The most distinctive feature of this binding site was an arginine on an exposed strand of the target, a long, positively charged side chain that invited both a negative partner and a flat aromatic one. It belonged to a DUF5666 domain-containing protein from Pseudomonadota, and the binder was an antibody Fv, a heavy-chain and a light-chain variable domain. Every structure and every verdict below was computed, not measured in a laboratory, so whether any of these designs truly binds is unknown.

The target sequence: MNSKIWHGLGAAGLALVLGASAALAQQPQMMRVRGTIEKVDGNTLTVKARDGVNLTIKTTDTVRVLGLAKASLADIGVDSYIGVTAMPQPDGSQKAVAIHIFTPQQRGVAEGHRPWDLQPNSTMTNAAVGSKVAAAEGNVLMMKYKGGEKKVVVTPQTSIVKVVPGEKSEIKAGAKIIIMGAAKQPDGTLQAAALYVGKDGITPPM

The starting antibody: VH: EVQLQQSGAELVKPGASVKISCKASGYTSTNSKMNWVKQSRGKSLEWIGYINTNTDEINYNQRFKGKATLTVDKSSSTAYIQLNSLTSEDSAVYYCARLIIGPIPLNEYWGQGTSVTVSS VL: DIVMTQTTSSLSASLGDRVTISCRASQDIDYFVNWYQQKPDGTVKLLLYYAKLLDSGVPSRFSGSGSGTDYSLTISNLEPEDIATYYCQQYKSLTRTFGGGTKLEIK

The two are predicted to dock like this:
Amino acid sequence: MNSKIWHGLGAAGLALVLGASAALAQQPQMMRVRGTIEKVDGNTLTVKARDGVNLTIKTTDTVRVLGLAKASLADIGVDSYIGVTAMPQPDGSQKAVAIHIFTPQQRGVAEGHRPWDLQPNSTMTNAAVGSKVAAAEGNVLMMKYKGGEKKVVVTPQTSIVKVVPGEKSEIKAGAKIIIMGAAKQPDGTLQAAALYVGKDGITPPM
Amino acid sequence: EVQLQQSGAELVKPGASVKISCKASGYTSTNSKMNWVKQSRGKSLEWIGYINTNTDEINYNQRFKGKATLTVDKSSSTAYIQLNSLTSEDSAVYYCARLIIGPIPLNEYWGQGTSVTVSS
Amino acid sequence: DIVMTQTTSSLSASLGDRVTISCRASQDIDYFVNWYQQKPDGTVKLLLYYAKLLDSGVPSRFSGSGSGTDYSLTISNLEPEDIATYYCQQYKSLTRTFGGGTKLEIK
Repeated sequence: MNSKIWHGLGAAGLALVLGASAALAQQPQMMRVRGTIEKVDGNTLTVKARDGVNLTIKTTDTVRVLGLAKASLADIGVDSYIGVTAMPQPDGSQKAVAIHIFTPQQRGVAEGHRPWDLQPNSTMTNAAVGSKVAAAEGNVLMMKYKGGEKKVVVTPQTSIVKVVPGEKSEIKAGAKIIIMGAAKQPDGTLQAAALYVGKDGITPPM
Repeated sequence: EVQLQQSGAELVKPGASVKISCKASGYTSTNSKMNWVKQSRGKSLEWIGYINTNTDEINYNQRFKGKATLTVDKSSSTAYIQLNSLTSEDSAVYYCARLIIGPIPLNEYWGQGTSVTVSS
Repeated sequence: DIVMTQTTSSLSASLGDRVTISCRASQDIDYFVNWYQQKPDGTVKLLLYYAKLLDSGVPSRFSGSGSGTDYSLTISNLEPEDIATYYCQQYKSLTRTFGGGTKLEIK
């Protein structure tokens, strides 16, 4: 396995080298994978990534499958816990590209605001919705998290999905998936404990 | 293997307060919700609330607001519940239950329970 | 609060039997239900989440089913370690509520 596969997967997992302690050498790099399953062979998946490169992803015996189903702004209320993929605007607001609605048990996952790898300069904000206000160009969500808040503008172009149950049978050729964290193994292979599958042909938008 | 170790049984008088600890061991977990659950003798489980150990978000069952106070000491990986103004109705076993929050999968672990007896 | 009702408070069954424990919610809970096992010594363990997904390490003889307001836990091929009280719990609402429990005894 050569390191070129990692060049296209985003920068978030790669800032590790200086003064590397035994602790850094002992922990796997986590990588986000977006793609289409090309082949399933037992617990081994061949996934075609967005850049066209095929990745070998090994699942675990206890792999968890969740779905991403189409949703709408009406499914987002005050106190919903959501993840927003957005583009920063000059006025400090976040223009939503995609929103995914978490389950109640996922409330609090990765709370905060950070750079994202969907597209250049994109961000991810995970937080509860503090308010939802209609405006001329779409709805405005105020998202509050520990240490800050973000104003999010939702437009008709914003892709909205919700997390739903998935089944192992959905791990099949043609499935469109996102793996939020695939662990790079010492031998260069990738291992996933969980994945999201787009329902009804949906490409995961986040 | 992850373990939650709760403090020992308490025998207390009406009107007193008690503080129960729940210490996580086995690894240094960061993003989790520590839930607390009450079980009176011969009764079902009753959810008291949780505290998010990363964000400090606290959510209480309305019936326990004013009765219970949830806190966490992050340096010792220990969560606490304080029960105030105890009456015989507060006699129960109290459990902590830790939900580790990740994208998926979710993992949930329970402490062994702490018996509180309120007697005159 | 959403009320969870387990109408059967206790059950006796033989080793190897198949048993089903029912749970009804006072409103649609959209699969947001967990099943817990409480052993006689007080030890509590999550068995199933999201109505039918097995927690890690739970034997496949445990299964869940249902939708809307009606949910069930099924134990096939009962074993001695299955002596316990079984609780359903909804988490559709912020305030989580448990059923009354069903005590399973091996006769």

Residues were numbered sequentially along each chain, not by an antibody scheme. The arginine was the target's Arg64, and in the starting model light-chain Asp55 formed a salt bridge with it while light-chain Tyr49 hydrogen-bonded to it and lay against it. Around it ran a loop, target residues Thr103 to Ala110, mixing proline, glutamines, a second arginine (Arg107) and small hydrophobic residues. Heavy-chain Asn31 and Lys33 hydrogen-bonded to that loop's backbone, and heavy-chain Ile101 rested on the target's Val109. This design was the first reference; each mutant below carried one edit to the reference of its moment.

The first edit was light-chain Y91H, in the third light-chain loop. Tyr91 had lain against the target's Pro104 and Gln105 and hydrogen-bonded to Gln105. Relative to the reference, Y91H was predicted to make the interaction with the target stronger, and it was carried forward. His91 kept the same contacts, while light-chain Tyr50 and Lys52 gained new ones with target residues Val163, Val164 and Pro165. The contacts at position 91 therefore did not explain the gain; the smaller ring may simply have let its neighbors settle closer.

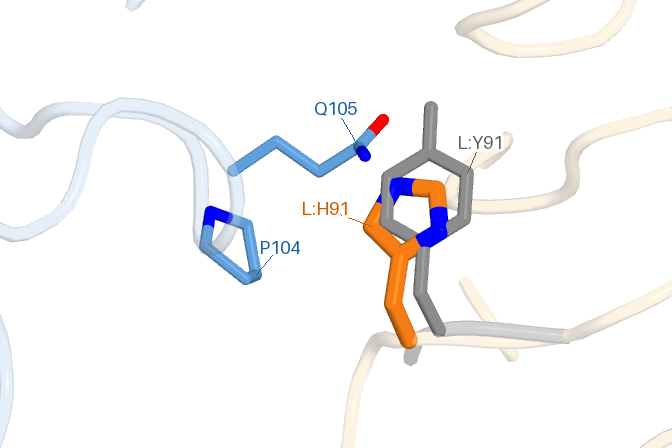
Light-chain Y91H beside target residues Pro104 and Gln105, with the old side chain in gray, the new one in orange and the target's residues in blue. In every panel, a dashed line is a polar contact in that particular model; the text goes by what most predictions agree on, which may be fewer bonds.

The next edit was heavy-chain G102E, in the third heavy-chain loop. Gly102 had no side chain to offer and only grazed the target's Val109. With G102E, the binder was predicted to be an improvement on the reference, and Glu102 was kept. The new side chain lay along the target's Val109 and Ala110 and hydrogen-bonded to the backbone of Ala110. The likely reason was that a side chain now reached the target where there had been none, although the whole binder also shifted, and some light-chain contacts were lost.

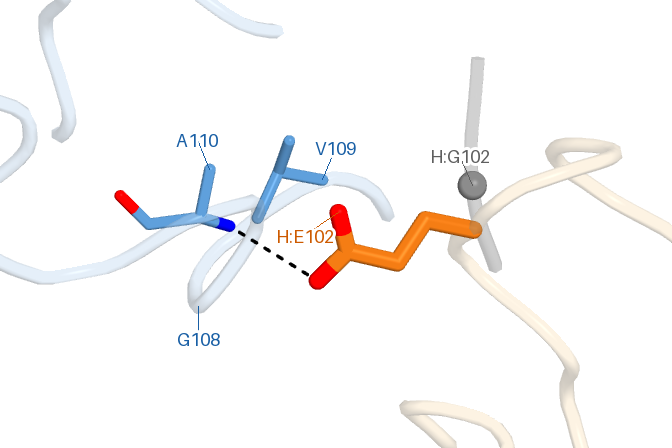
Heavy-chain G102E beside target residues Gly108, Val109 and Ala110.

Next door, the edit was heavy-chain P103V. In the reference, Pro103 made no lasting contact with the target. The model said that P103V weakened the interface, so proline stayed. Val103 did reach the target's Met180, but the pose moved and neighboring Glu102 lost its contacts with the target's Val109 and Ala110. Proline stiffens a backbone, so its removal may have let the loop drift from the shape that served Glu102.

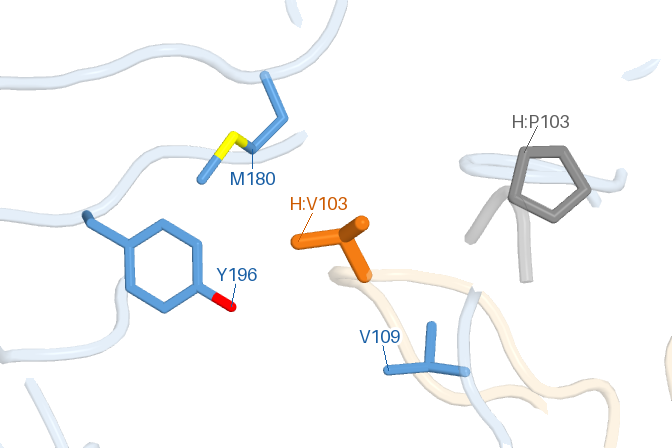
Heavy-chain P103V beside target residues Val109, Met180 and Tyr196.

Light-chain L94R came next. Leu94 had only brushed the target's Asp79 and Arg107, an acid and a base side by side. Under L94R, predicted affinity for the target went up, and Arg94 joined the reference. It formed a salt bridge with the target's Asp79 and also lay against Arg107, despite their like charges. Pairing opposite charges probably outweighed that repulsion, though the pose shifted and heavy-chain Lys33 and Thr55 each lost a packing contact.

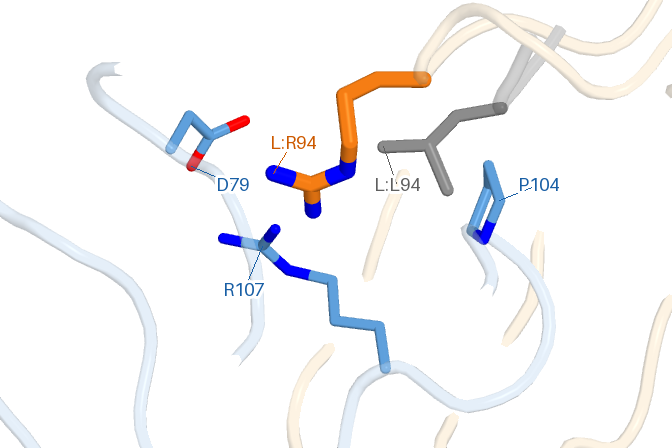
Light-chain L94R beside target residues Asp79, Pro104 and Arg107.

The following mutant returned to an earlier position with light-chain H91Y, restoring the original tyrosine among the newer edits. His91 had been hydrogen-bonding to the target's Gln105 and resting on it. Relative to the reference, H91Y was predicted to make the interaction weaker, and histidine was retained. Tyr91 touched the target's Pro104 and Gln105 but no longer hydrogen-bonded to Gln105, and a backbone hydrogen bond from heavy-chain Pro105 to the target's Arg64 disappeared. Histidine was thus favored over tyrosine in both directions, perhaps because the smaller ring suited the space better.

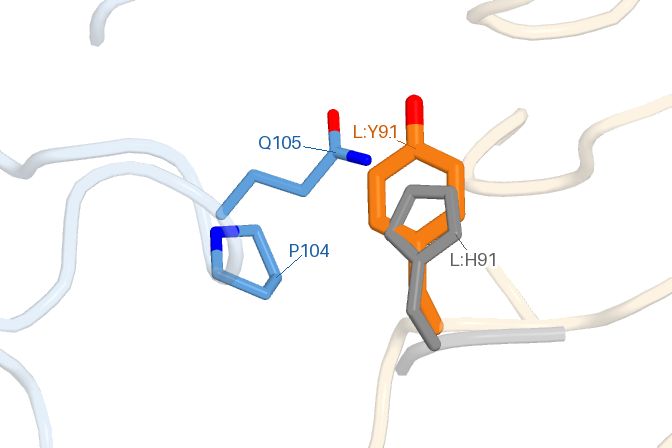
Light-chain H91Y beside target residues Pro104 and Gln105.

Heavy-chain E102F then replaced an acid with an aromatic ring. Glu102 had been resting on the target's Val109 and hydrogen-bonding to the backbone of Ala110. With E102F, the binder was predicted to show essentially no change from the reference, so Glu102 stayed. Phe102 turned to a different patch, the target's Met180 and Gly181, while heavy-chain Asn31 picked up a hydrogen bond to the backbone of Ala110. Greasy contact there may have made up for the polar contact lost.

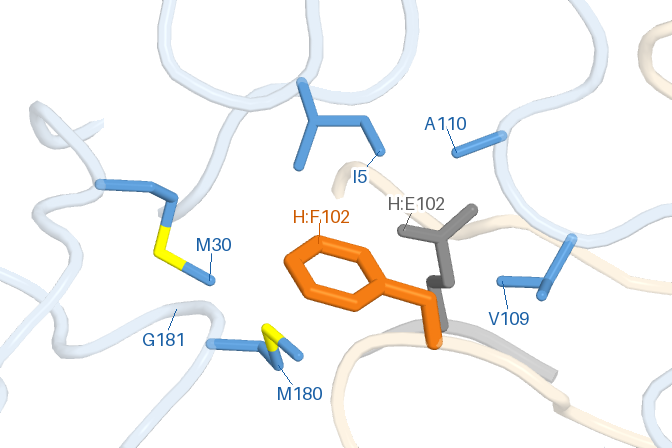
Heavy-chain E102F beside target residues Ile5, Met30, Val109, Ala110, Met180 and Gly181.

Light-chain F32I, in the first light-chain loop, exchanged an aromatic side chain for a branched aliphatic one. Phe32 had lain across the target's Thr103 and Pro104. The model said that F32I weakened the interface with the target, and it was set aside. Ile32 held on to Pro104 but lost Thr103, even as heavy-chain Lys33 and Thr55 gained contacts elsewhere. The loss was plausibly one of surface, since isoleucine has no broad, flat ring.

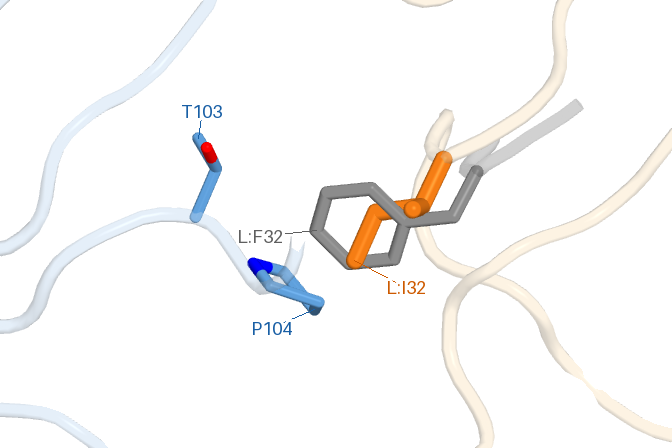
Light-chain F32I beside target residues Thr103 and Pro104.

Heavy-chain P103I revisited the loop's proline, which in the current reference just grazed the target's Ala194. Under P103I, predicted affinity for the target went down, and Pro103 stayed again. Ile103 made only fleeting contact with the target's Val109, Met180 and Gly181. As with valine, the pose moved and Glu102 lost its contacts, this time along with Ile101's hold on Val109. Loss of proline's stiffness was an explanation that fitted both mutants.

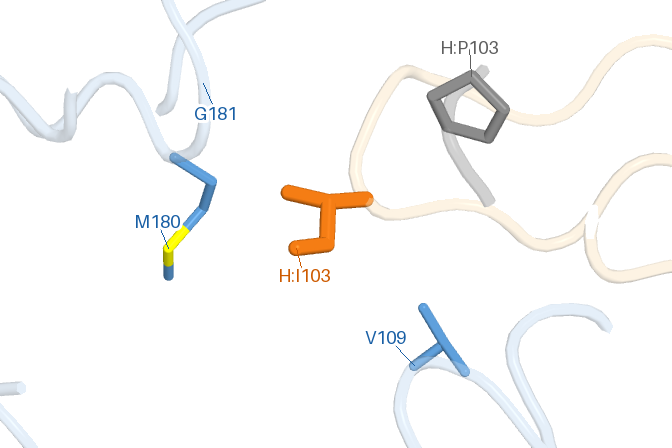
Heavy-chain P103I beside target residues Val109, Met180 and Gly181.

Light-chain N34R placed a long, charged side chain where a small polar one had been. Asn34 had scarcely met the target's Gln105. Relative to the reference, N34R was predicted to make the interaction much weaker, and it was dropped. Arg34 touched Gln105 no better, while heavy-chain Ile104, Pro105 and Leu106 lost contacts with the target's Ala193, Leu66 and Arg64. Arginine's bulk may have pushed the chains out of place; a new salt bridge from light-chain Lys52 to the target's Glu167 did not compensate.

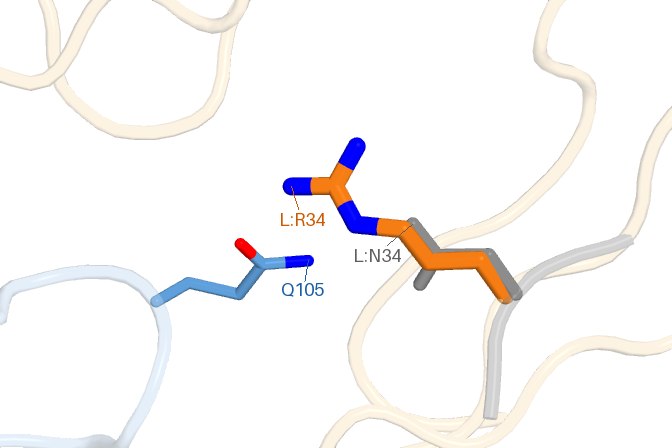
Light-chain N34R beside target residue Gln105.

Heavy-chain I101D put an acid in place of a hydrophobic side chain. Ile101 had been resting on the target's Val109. With I101D, the binder was predicted to be a large step back from the reference, and isoleucine was kept. Asp101 left Val109 and only skimmed the target's Gln105 and Gln106, and hydrogen bonds from heavy-chain Asn31 and Glu102 to the target's backbone went too. A charged group is a poor match for a valine side chain, which probably began the trouble.

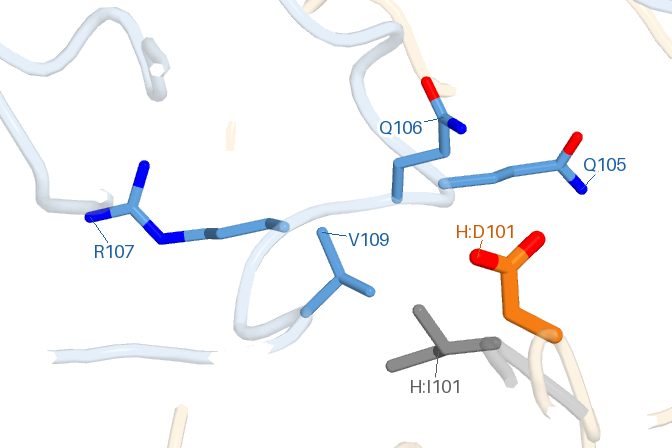
Heavy-chain I101D beside target residues Gln105, Gln106, Arg107 and Val109.

Heavy-chain S29G trimmed a residue in the first heavy-chain loop. Ser29 had no lasting contact with the target. The model said that S29G left the interface about as it was, and serine remained. Gly29 made no steady contact either, so there was little at this position for the edit to disturb.

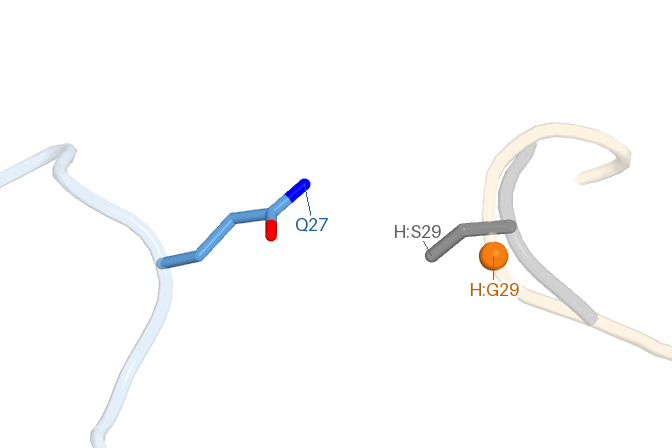
Heavy-chain S29G beside target residue Gln27.

Light-chain Y49D addressed the distinctive arginine directly. Tyr49 had both hydrogen-bonded to the target's Arg64 and lain against it. Under Y49D, predicted affinity for the target went down, and tyrosine stayed. Asp49 did form a salt bridge with Arg64, yet heavy-chain Pro105 lost its contacts with the target's Arg64 and Leu66. Charge alone apparently did not replace the tyrosine's broad surface, particularly as light-chain Asp55 already supplied an acid to Arg64.

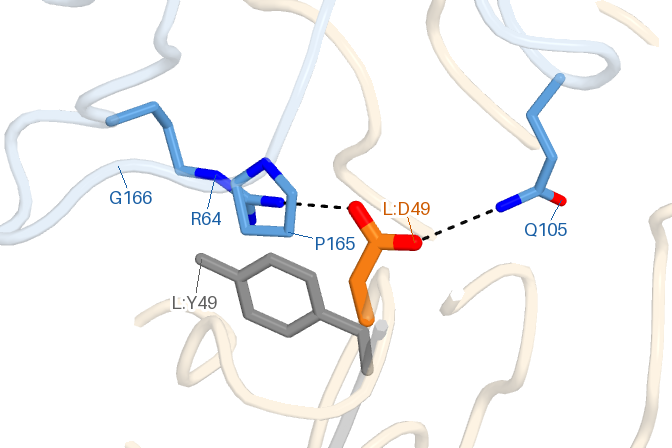
Light-chain Y49D beside target residues Arg64, Gln105, Pro165 and Gly166.

Light-chain R94W swapped a charged side chain for a large aromatic one. Arg94 had held the target's Asp79 in a salt bridge and lain against Arg107. Relative to the reference, R94W was predicted to make the interaction weaker, so arginine stayed. Trp94 still covered Arg107 but had no positive charge for Asp79, which was the likeliest cost.

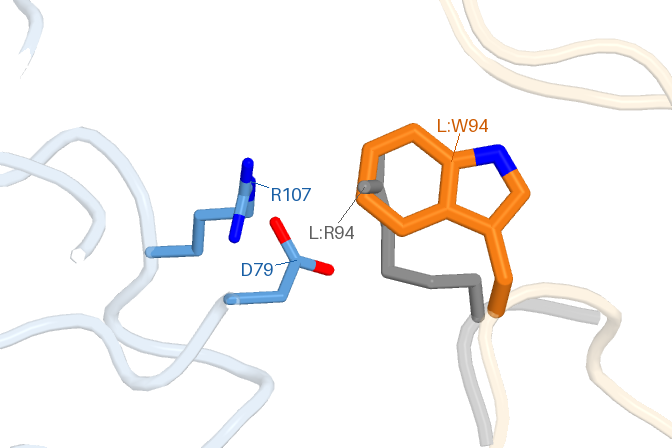
Light-chain R94W beside target residues Asp79 and Arg107.

Light-chain Y50F removed a single hydroxyl group. Tyr50 had been resting on the target's Val164 and Pro165. With Y50F, the binder was predicted to show about no change from the reference, and tyrosine was kept. Phe50 touched those two residues and also Leu66, Thr103 and Val163. The aromatic ring seemed to be what mattered, with the hydroxyl dispensable.

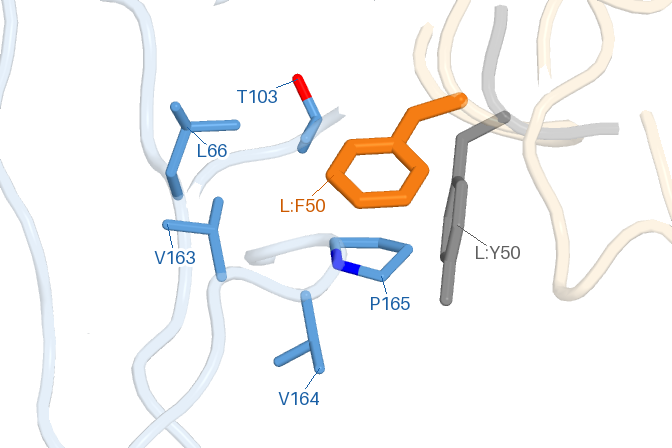
Light-chain Y50F beside target residues Leu66, Thr103, Val163, Val164 and Pro165.

Light-chain Y49T tried a small polar residue opposite Arg64, where Tyr49 still supplied its hydrogen bond and its packing. The model said that Y49T weakened the interface with the target, and the reference stood. Thr49 hydrogen-bonded to the target's Gln105 instead and left Arg64, while the pose shifted. Like aspartate, threonine lacked the tyrosine's large ring, which could account for both results.

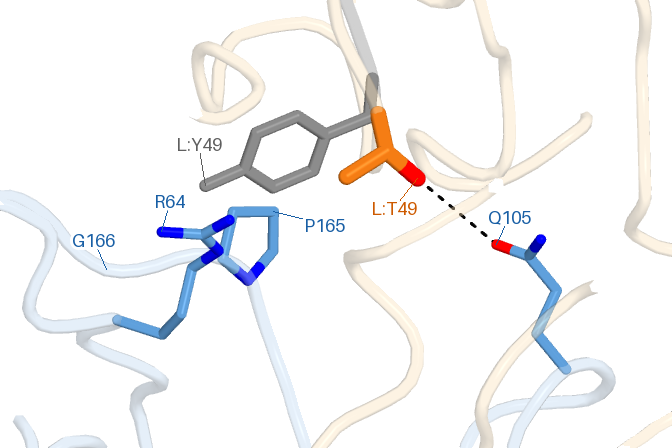
Light-chain Y49T beside target residues Arg64, Gln105, Pro165 and Gly166.

Heavy-chain I101V made a much gentler change than the earlier aspartate, shortening the side chain that rested on the target's Val109. Under I101V, predicted affinity for the target went down, and isoleucine was retained. Val101 still met Val109 and added Gln106, but heavy-chain Leu106 lost its backbone hydrogen bond to the target's Arg64. The slightly smaller side chain may have filled the space less well.

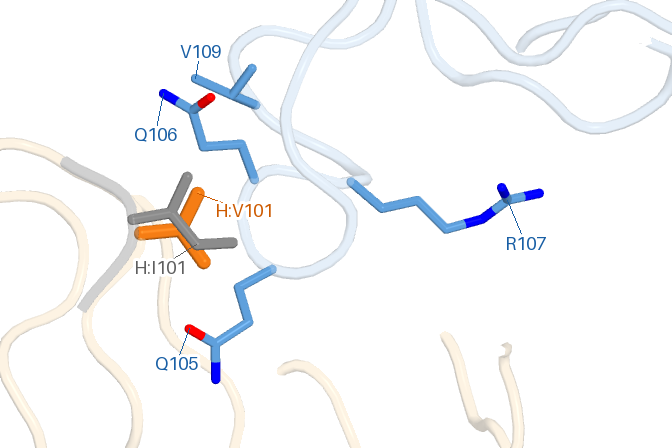
Heavy-chain I101V beside target residues Gln105, Gln106, Arg107 and Val109.

Heavy-chain L106I changed only the branching of a hydrophobic side chain. Leu106 had lain against the target's Gln105 and Pro165, and its backbone had hydrogen-bonded to Arg64. Relative to the reference, L106I was predicted to make the interaction weaker, and it was not adopted. Ile106 kept the backbone hydrogen bond but lost both side-chain contacts, so the shape of the side chain, not its greasiness, was probably at fault.

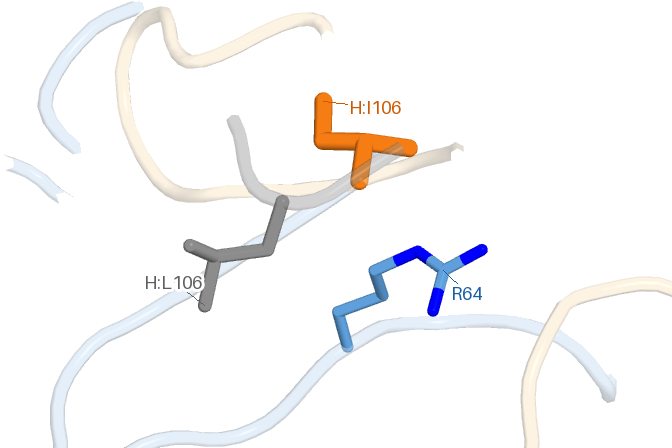
Heavy-chain L106I beside target residue Arg64.

The overall best was therefore the reference carrying light-chain Y91H, heavy-chain G102E and light-chain L94R. It was predicted to be far better than the starting antibody, with a confidently modelled interface.

The final antibody: VH: EVQLQQSGAELVKPGASVKISCKASGYTSTNSKMNWVKQSRGKSLEWIGYINTNTDEINYNQRFKGKATLTVDKSSSTAYIQLNSLTSEDSAVYYCARLIIEPIPLNEYWGQGTSVTVSS VL: DIVMTQTTSSLSASLGDRVTISCRASQDIDYFVNWYQQKPDGTVKLLLYYAKLLDSGVPSRFSGSGSGTDYSLTISNLEPEDIATYYCQQHKSRTRTFGGGTKLEIK

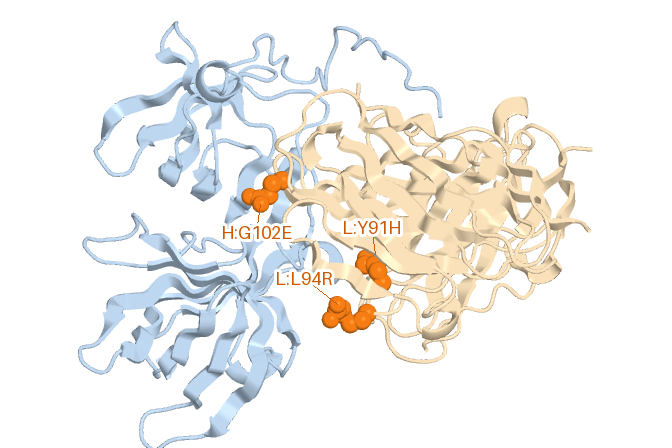
The whole final complex, with the target in pale blue, the binder in pale orange and the side chains that differ from the start as orange spheres.

Taken together, the predictions favored a binder that met this target with a few well-shaped hydrophobic and aromatic side chains, plus charges placed exactly opposite their partners. At the target's Arg64, light-chain position 49 wanted tyrosine, since neither an acid nor a small polar residue replaced it. Light-chain Asp55 paired with the same arginine throughout the starting and final models, though it was never varied. At the target's Asp79, light-chain position 94 wanted a positive charge: arginine was preferred to both leucine and tryptophan.

Along the target's loop from Thr103 to Ala110, light-chain position 32 favored phenylalanine over isoleucine, and position 91 favored histidine over tyrosine, for reasons the contacts left partly open. Light-chain position 50 accepted either tyrosine or phenylalanine. In the heavy chain, position 101 wanted isoleucine against the target's Val109, with valine weaker and aspartate much worse, and position 106 wanted leucine rather than isoleucine. Position 102 gained from glutamate over glycine, yet phenylalanine did about as well, so no single chemistry was required there. Proline at 103 seemed to matter for the loop's shape more than for any contact of its own.

What the predictions advised against was a charge facing the target's Val109, a bulky arginine at light-chain position 34, and the loss of proline from the third heavy-chain loop. They also carried a general caution: a new contact, even a salt bridge, was no gain if it cost the surrounding fit.